Student: A tyrosine on one of the target's helices sits amid the site this nanobody covers. The target is a DUF2384 domain-containing protein from Rheinheimera.

Target sequence: MTKQVKNKTSEAELRNYKAVQFAASNLFDGDMAATHKWLNEPVYGLGDKAPVNMLSSETETQQVLDLIGRLEHGVFS

Starting nanobody, numbered sequentially rather than by an antibody scheme: QVQLQESGGGLVQPGGSLRLSCAASGSVSKIIYMGWYRQPPGKQREWVATITNSDRIFYADSVKGRFAISRDNAKNTVYLQMNDLKPEDTAVYYCNAETLISESWGQGTQVTVSS

Predicted complex (target, then binder):
């Protein structure tokens, strides 16, 4: 039944990258260097994974977006 | 605003190569993505390749291994090297650029792969 979801590597991954890039850019007030650094380095709230390594999965992408939302509102969990 | 100008399209035989260029002008320092889309005859526009301002590169499955996107930051120009061209690659190719707040498109350049 639910074997392999149709391959959604490059196109879906790009879509996820864009969503996270825009959310992180907003978190850093448009600072592209800070956004780039955050996306590519391990993040404590993500189990020390870099956000760019979490973008092939809808579930992991949502975890990144949820963390960004918590950071914007000062919620630490 | 960002303005985009494509060039390099033309007629080529199957198996041939062609290199597209897209020169960006205007607010180029704000660009975070540049890429290529194409519209085959009678079909909807489809994504081909994207390069980010961090040099991360994404390709559609149909062109992976045959097409290569690159960027010359000094010229604010992206290139699409197209190798092993096939008739199904025939399309109008559009350059695209995105900032955090806007999206810009070129006018398109025709690529025709025919014997």
């Amino acid at each position: 039944m639910t074997k392999q979801v149709k391959n959604k590597t490059s196109e879906a991954e790009l879509r996820n990258y864009k969503a996270v890039q825009f959310a992180a850019s907003n978190l850093f007030d448009g600072d592209m260097a800070a956004t780039h650094k955050w996306l590519n380095e391990p993040v404590y709230g993500l189990g020390d994974k870099a956000p760019v390594n979490m973008l092939s999965s809808e579930t992991e992408t949502q975890q990144v977006l949820d963390l960004i939302g918590r950071l914007e509102h000062g919620v630490f969990s | 605003q960002v303005q985009l100008q494509e060039s390099g399209g033309g007629l080529v035989q199957p198996g041939g190569s062609l290199r597209l260029s897209c020169a960006a002008s205007g607010s180029v320092s704000k660009i975070i993505y540049m890429g290529w889309y194409r519209q085959p005859p009678g079909k909807q526009r489809e994504w081909v390749a994207t390069i980010t301002n961090s040099d991360r590169i994404f390709y559609a499955d149909s062109v992976k291994g045959r097409f290569a996107i690159s960027r010359d930051n000094a010229k604010n120009t992206v290139y699409l090297q197209m190798n092993d061209l096939k008739p199904e690659d025939t399309a109008v190719y559009y350059c695209n650029a995105e900032t955090l707040i806007s999206e810009s498109w070129g006018q398109g350049t025709q690529v025709t792969v025919s014997s």

What surrounds that tyrosine?

Tutor: It is Y17, on a helical face with L14, K18 and Q21, near the target's M32 and H36. All structures and outcomes here come from evaluating modelled interfaces, with nothing measured.

Student: What does I32L in the binder's CDR1 do?

Tutor: The mutant is a better predicted binder than the start and becomes the running best. Isoleucine lies against the target's M32, whereas leucine meets Q21. Moving the branch away from the backbone may let an equally large side chain settle more easily.

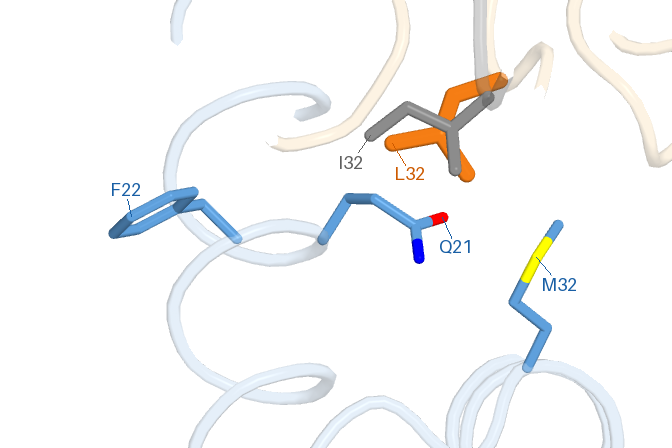
I32L is shown with target Q21, F22 and M32, the old side chain in gray, the new in orange and the target in blue. Dashes in these pictures mark polar contacts in a single prediction; a bond that most other predictions lack is treated as absent in the text.

Student: And T52Y with S54Y, in CDR2?

Tutor: It scores far below the running best. Binder T52 rests on target Y17 and S54 hydrogen-bonds to H36, but the mutant has no reliable modelled placement. Two added rings may crowd this surface, though neither can be blamed individually.

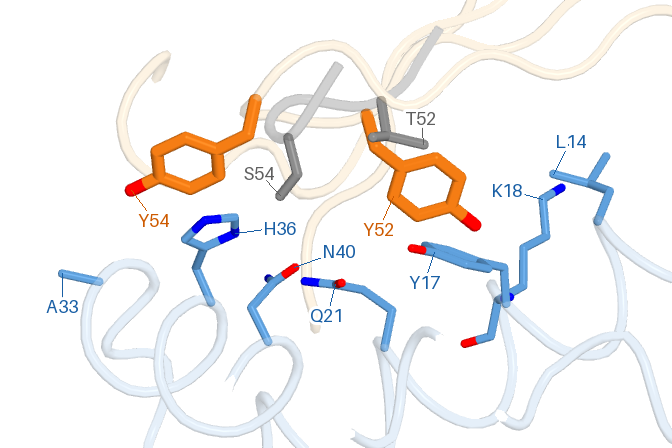
T52Y and S54Y are shown near target Y17, Q21, H36 and N40.

Student: How about Y33N in CDR1 with N53F in CDR2?

Tutor: That is a better predicted binder, and both mutations carry forward. Binder residue 33 trades packing on Y17, K18 and Q21 for a hydrogen bond to Q21. Residue 53, which only grazed target M32, now lays a ring against Q21, M32, T35 and H36. Binder E98 also reaches F22, while R56 loses its hydrogen bond to the target's V52 backbone. Filling that patch plausibly helps, but the pair shares the credit.

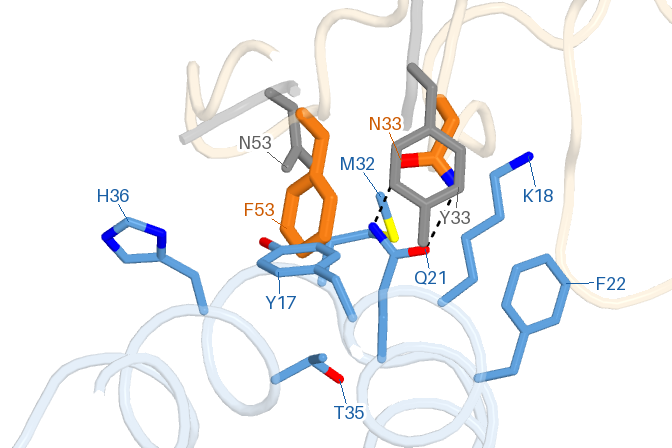
Y33N and N53F are shown with target Y17, K18, Q21, M32, T35 and H36.

Student: What about S29R in CDR1 and F58R in CDR2?

Tutor: Together they score far below the running best, with no dependable binding arrangement. Binder S29 hardly reaches target M32, but F58 covers E13, L14 and Y17. Replacing that ring with a flexible, charged chain may be the cost, though S29R could contribute.

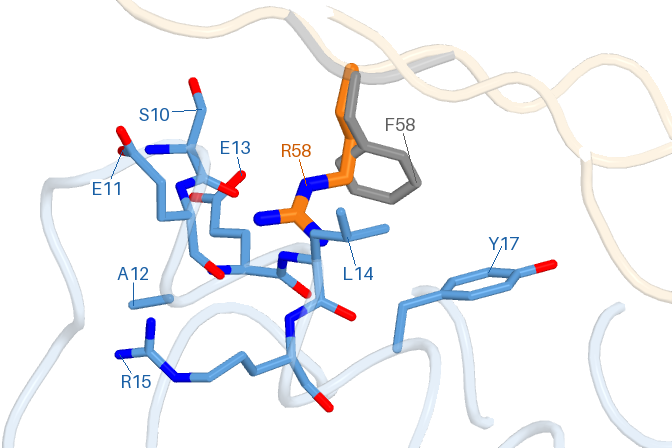
F58R is shown near target E13, L14 and Y17, with the mutant laid onto the earlier design's pose.

Student: And F53G alone?

Tutor: It is a much poorer predicted binder. Glycine leaves only faint contact with the target's Q21 and H36. Binder T52 and S54 gain hydrogen bonds to Y17, but these apparently cannot replace the ring's packing.

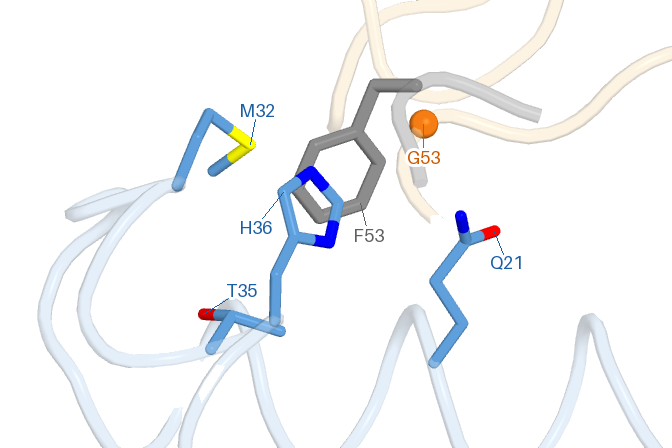
F53G is shown with target Q21, M32, T35 and H36.

Student: How does L32F with R56I fare?

Tutor: It scores below the running best. Binder L32 by now touches the target's F22 and M32, and phenylalanine adds Q21 and S25. In CDR2, isoleucine meets Y17 as arginine did, while E98 loses F22. Broader contact brings no predicted gain, and either mutation could be responsible.

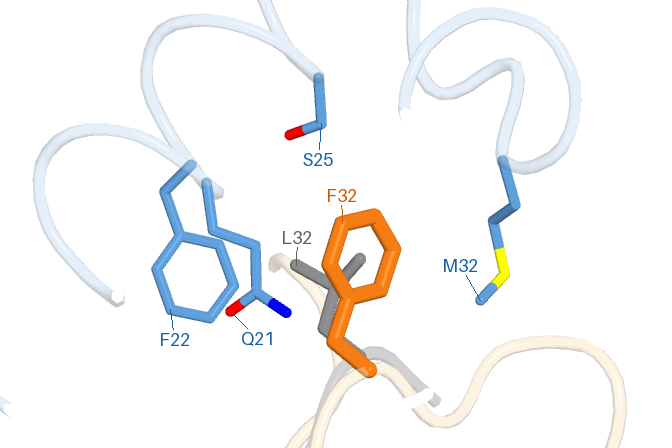
L32F is shown with target Q21, F22, S25 and M32.

Student: What happens with L32P?

Tutor: The mutant falls far below the running best. Proline keeps target M32 but loses F22, and binder F53 leaves T35, although R56 gains a salt bridge to E13. Proline restricts the backbone and lacks an amide hydrogen, so it may distort CDR1.

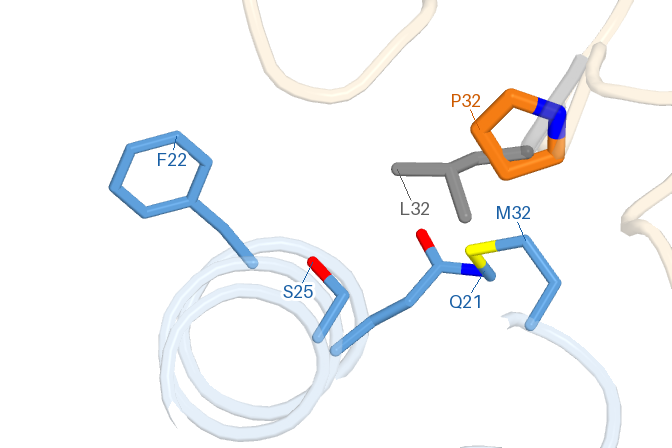
L32P is shown with target Q21, F22, S25 and M32.

Student: And T50I in CDR2?

Tutor: It scores about level with the running best and is not kept. Either side chain rests on the target's L14, and binder L100 regains contact with S25. A more hydrophobic residue seems to add little here.

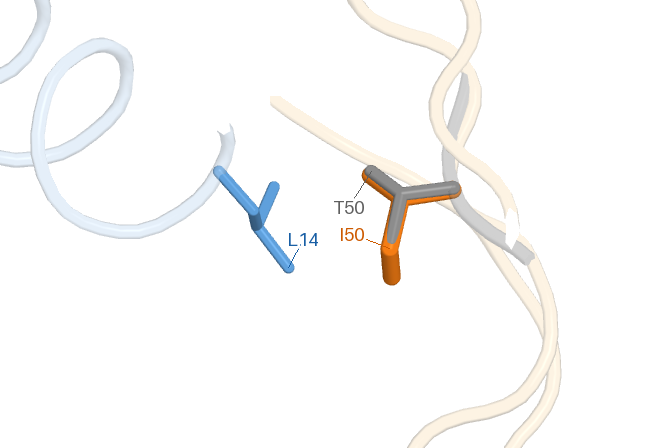
T50I is shown with target L14.

Student: What does F58I do?

Tutor: It gives a much poorer predicted binder. Isoleucine keeps the target's E13 and L14 and adds S10, but misses Y17. Binder S54 also loses its hydrogen bond to H36, while R56 pairs with E13. Being hydrophobic seems insufficient without the ring's reach to Y17.

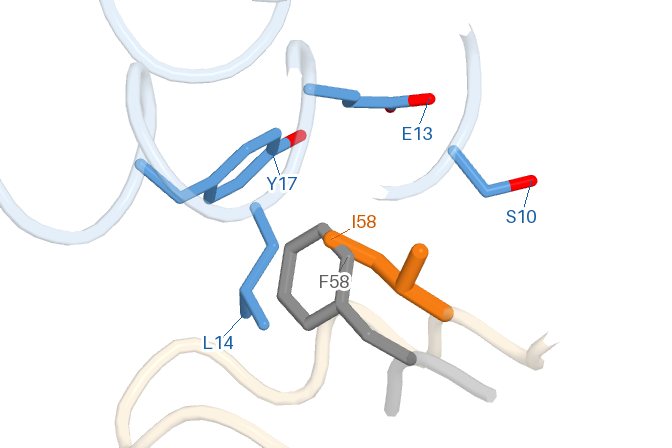
F58I is shown with target S10, E13, L14 and Y17.

Student: How about I31F with N33Y, both in CDR1?

Tutor: That pair scores far below the running best. Binder I31 only brushes target M32, and phenylalanine finds no stable partner. The restored tyrosine meets Y17 and K18 but gives up the Q21 hydrogen bond, while binder L32 and E98 both lose F22. Added bulk may shift the loops, though the two effects cannot be separated.

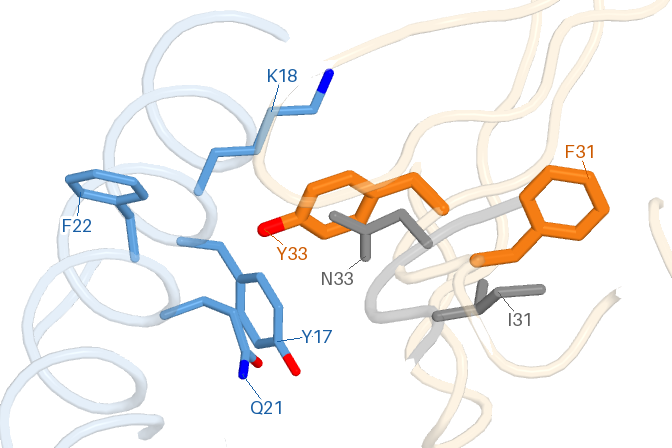
N33Y and I31F are shown with target Y17, K18, Q21 and F22.

Student: And L32A?

Tutor: The predicted binding is about unchanged, so leucine stays. Alanine still touches the target's F22 and M32, and its backbone hydrogen-bonds to Q21. Considered alongside proline, this suggests that backbone placement matters more than a large side chain.

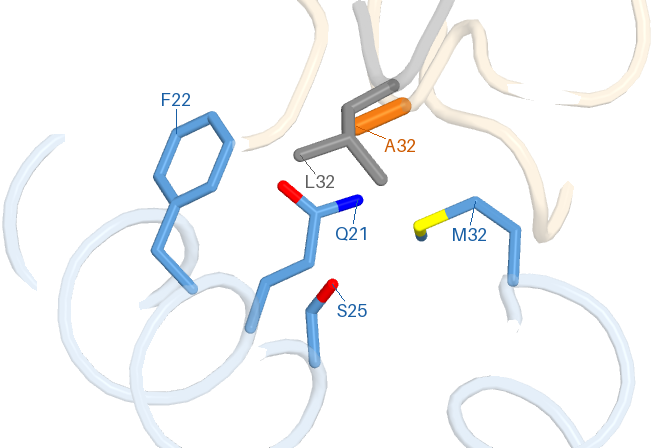
L32A is shown with target Q21, F22, S25 and M32.

Student: What of N33S with S54Q?

Tutor: It is a far poorer predicted binder. Glutamine hydrogen-bonds to the target's Y17 and H36 and reaches L39, but the shorter serine at 33 loses the Q21 hydrogen bond. Binder L32 and E98 lose F22 too. Those losses may outweigh the gains, or glutamine may itself fit badly.

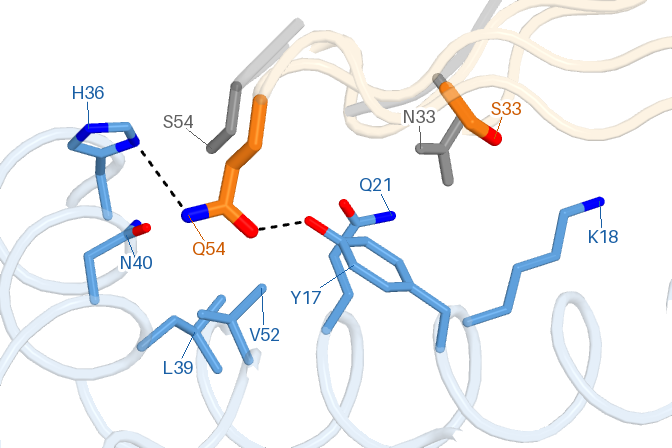
S54Q and N33S are shown with target Y17, K18, Q21, H36 and L39.

Student: And S54Q with E98N in CDR3?

Tutor: This scores far below the running best. Glutamine lies against the target's Y17, H36 and L39 without serine's hydrogen bond. Neutral N98 loses both the salt bridge to K18 and the contact with F22. Losing the charge pair is a plausible cause, but S54Q remains untested alone.

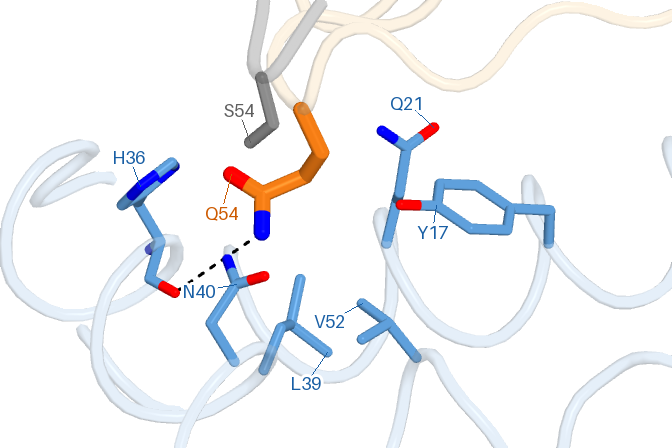
S54Q is shown with target Y17, H36 and L39.

Student: What does S54D do?

Tutor: It scores above the running best and takes its place. Aspartate exchanges serine's hydrogen bond to target H36 for bonds to Y17 and N40, while lying against Y17 and H36. Binder T52 also bonds to Y17, F53 reaches L39, and R56 meets V52. A short carboxylate seems well placed to accept hydrogen bonds from the tyrosine hydroxyl and asparagine amide.

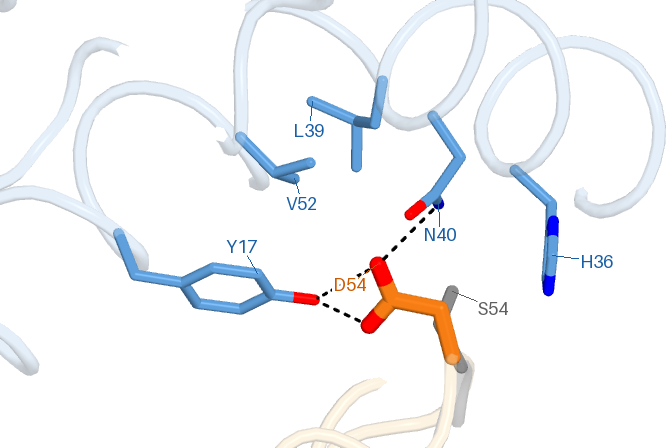
S54D is shown with target Y17, H36, L39 and N40.

Student: How about D54Y with L100S in CDR3?

Tutor: The result is a much poorer predicted binder. Tyrosine touches only target H36, giving up the bonds to Y17 and N40. Binder L100 covers F22, S25 and N26, a patch that serine scarcely reaches. Both the polar network and the packing suffer, so either mutation could explain the drop.

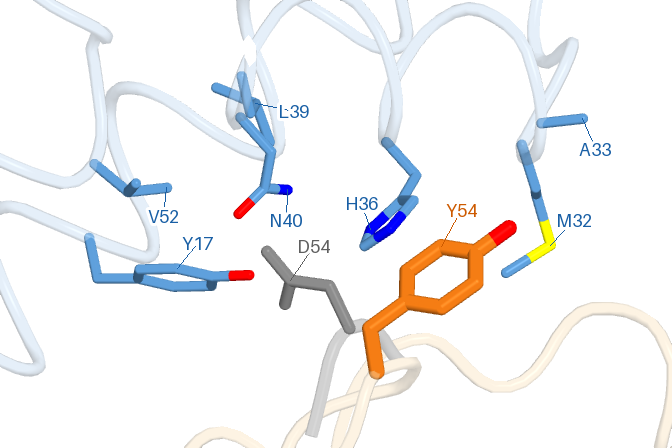
D54Y is shown with target Y17, H36, L39 and N40.

Student: And F53L?

Tutor: It scores far below the running best. Phenylalanine spans the target's Q21, M32, T35, H36 and L39, whereas leucine keeps only M32. The patch appears to need a broad, flat side chain.

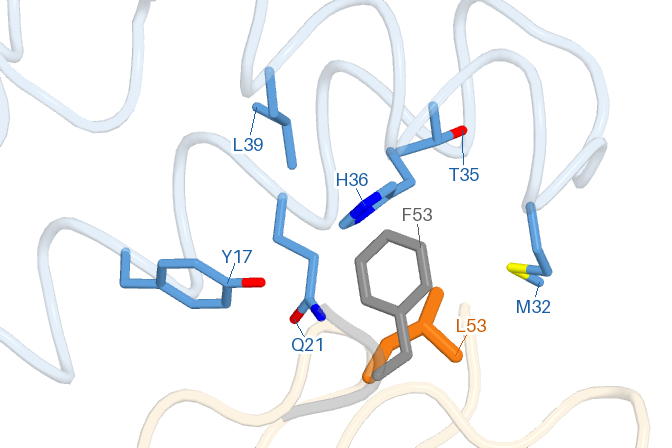
F53L is shown with target Q21, M32, T35, H36 and L39.

Student: What about F53N?

Tutor: That is a far poorer predicted binder. The original asparagine hydrogen-bonds to target Q21 but loses the ring's packing, and binder T52 and D54 each lose an interaction with Y17. This single reversal supports a real role for phenylalanine in the modelled interface.

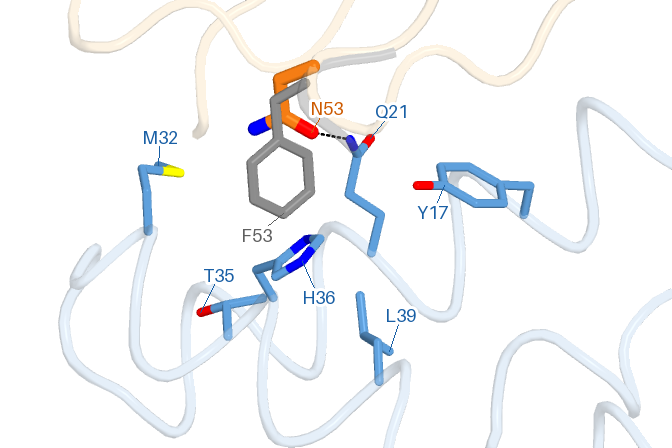
F53N is shown with target Y17, Q21, M32, T35, H36 and L39.

Student: Which design is best overall?

Tutor: The one carrying I32L, Y33N, N53F and S54D. It scores far above the start, and its interface is modelled with confidence.

Final sequence: QVQLQESGGGLVQPGGSLRLSCAASGSVSKILNMGWYRQPPGKQREWVATITFDDRIFYADSVKGRFAISRDNAKNTVYLQMNDLKPEDTAVYYCNAETLISESWGQGTQVTVSS

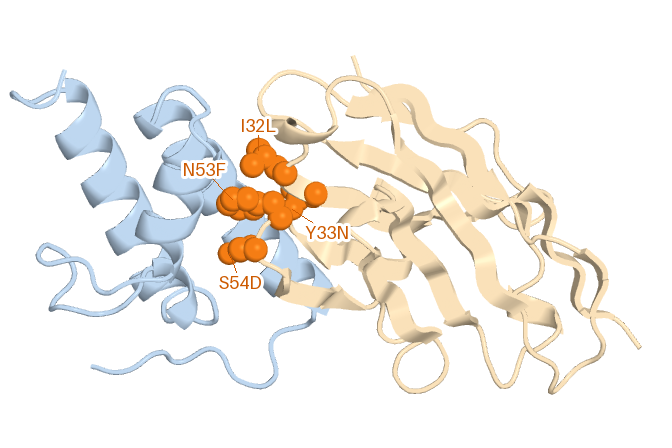
The whole final complex is shown with the target in pale blue, the binder in pale orange and the changed side chains as orange spheres.

Student: So what does this target want from a binder?

Tutor: The predictions favor two aromatic rings on the binder: F53 over the target's M32 and H36 patch, and F58 across L14 and Y17. They also favor a short acidic residue at 54, bonding to Y17 and N40. Binder N33 against Q21, E98 against K18 and L100 against F22 look worth keeping, though they were changed only in pairs. Position 32 accepts leucine or alanine, and 50 accepts threonine or isoleucine. The predictions argue against proline at 32, giving up either ring, and placing tyrosines together at 52 and 54.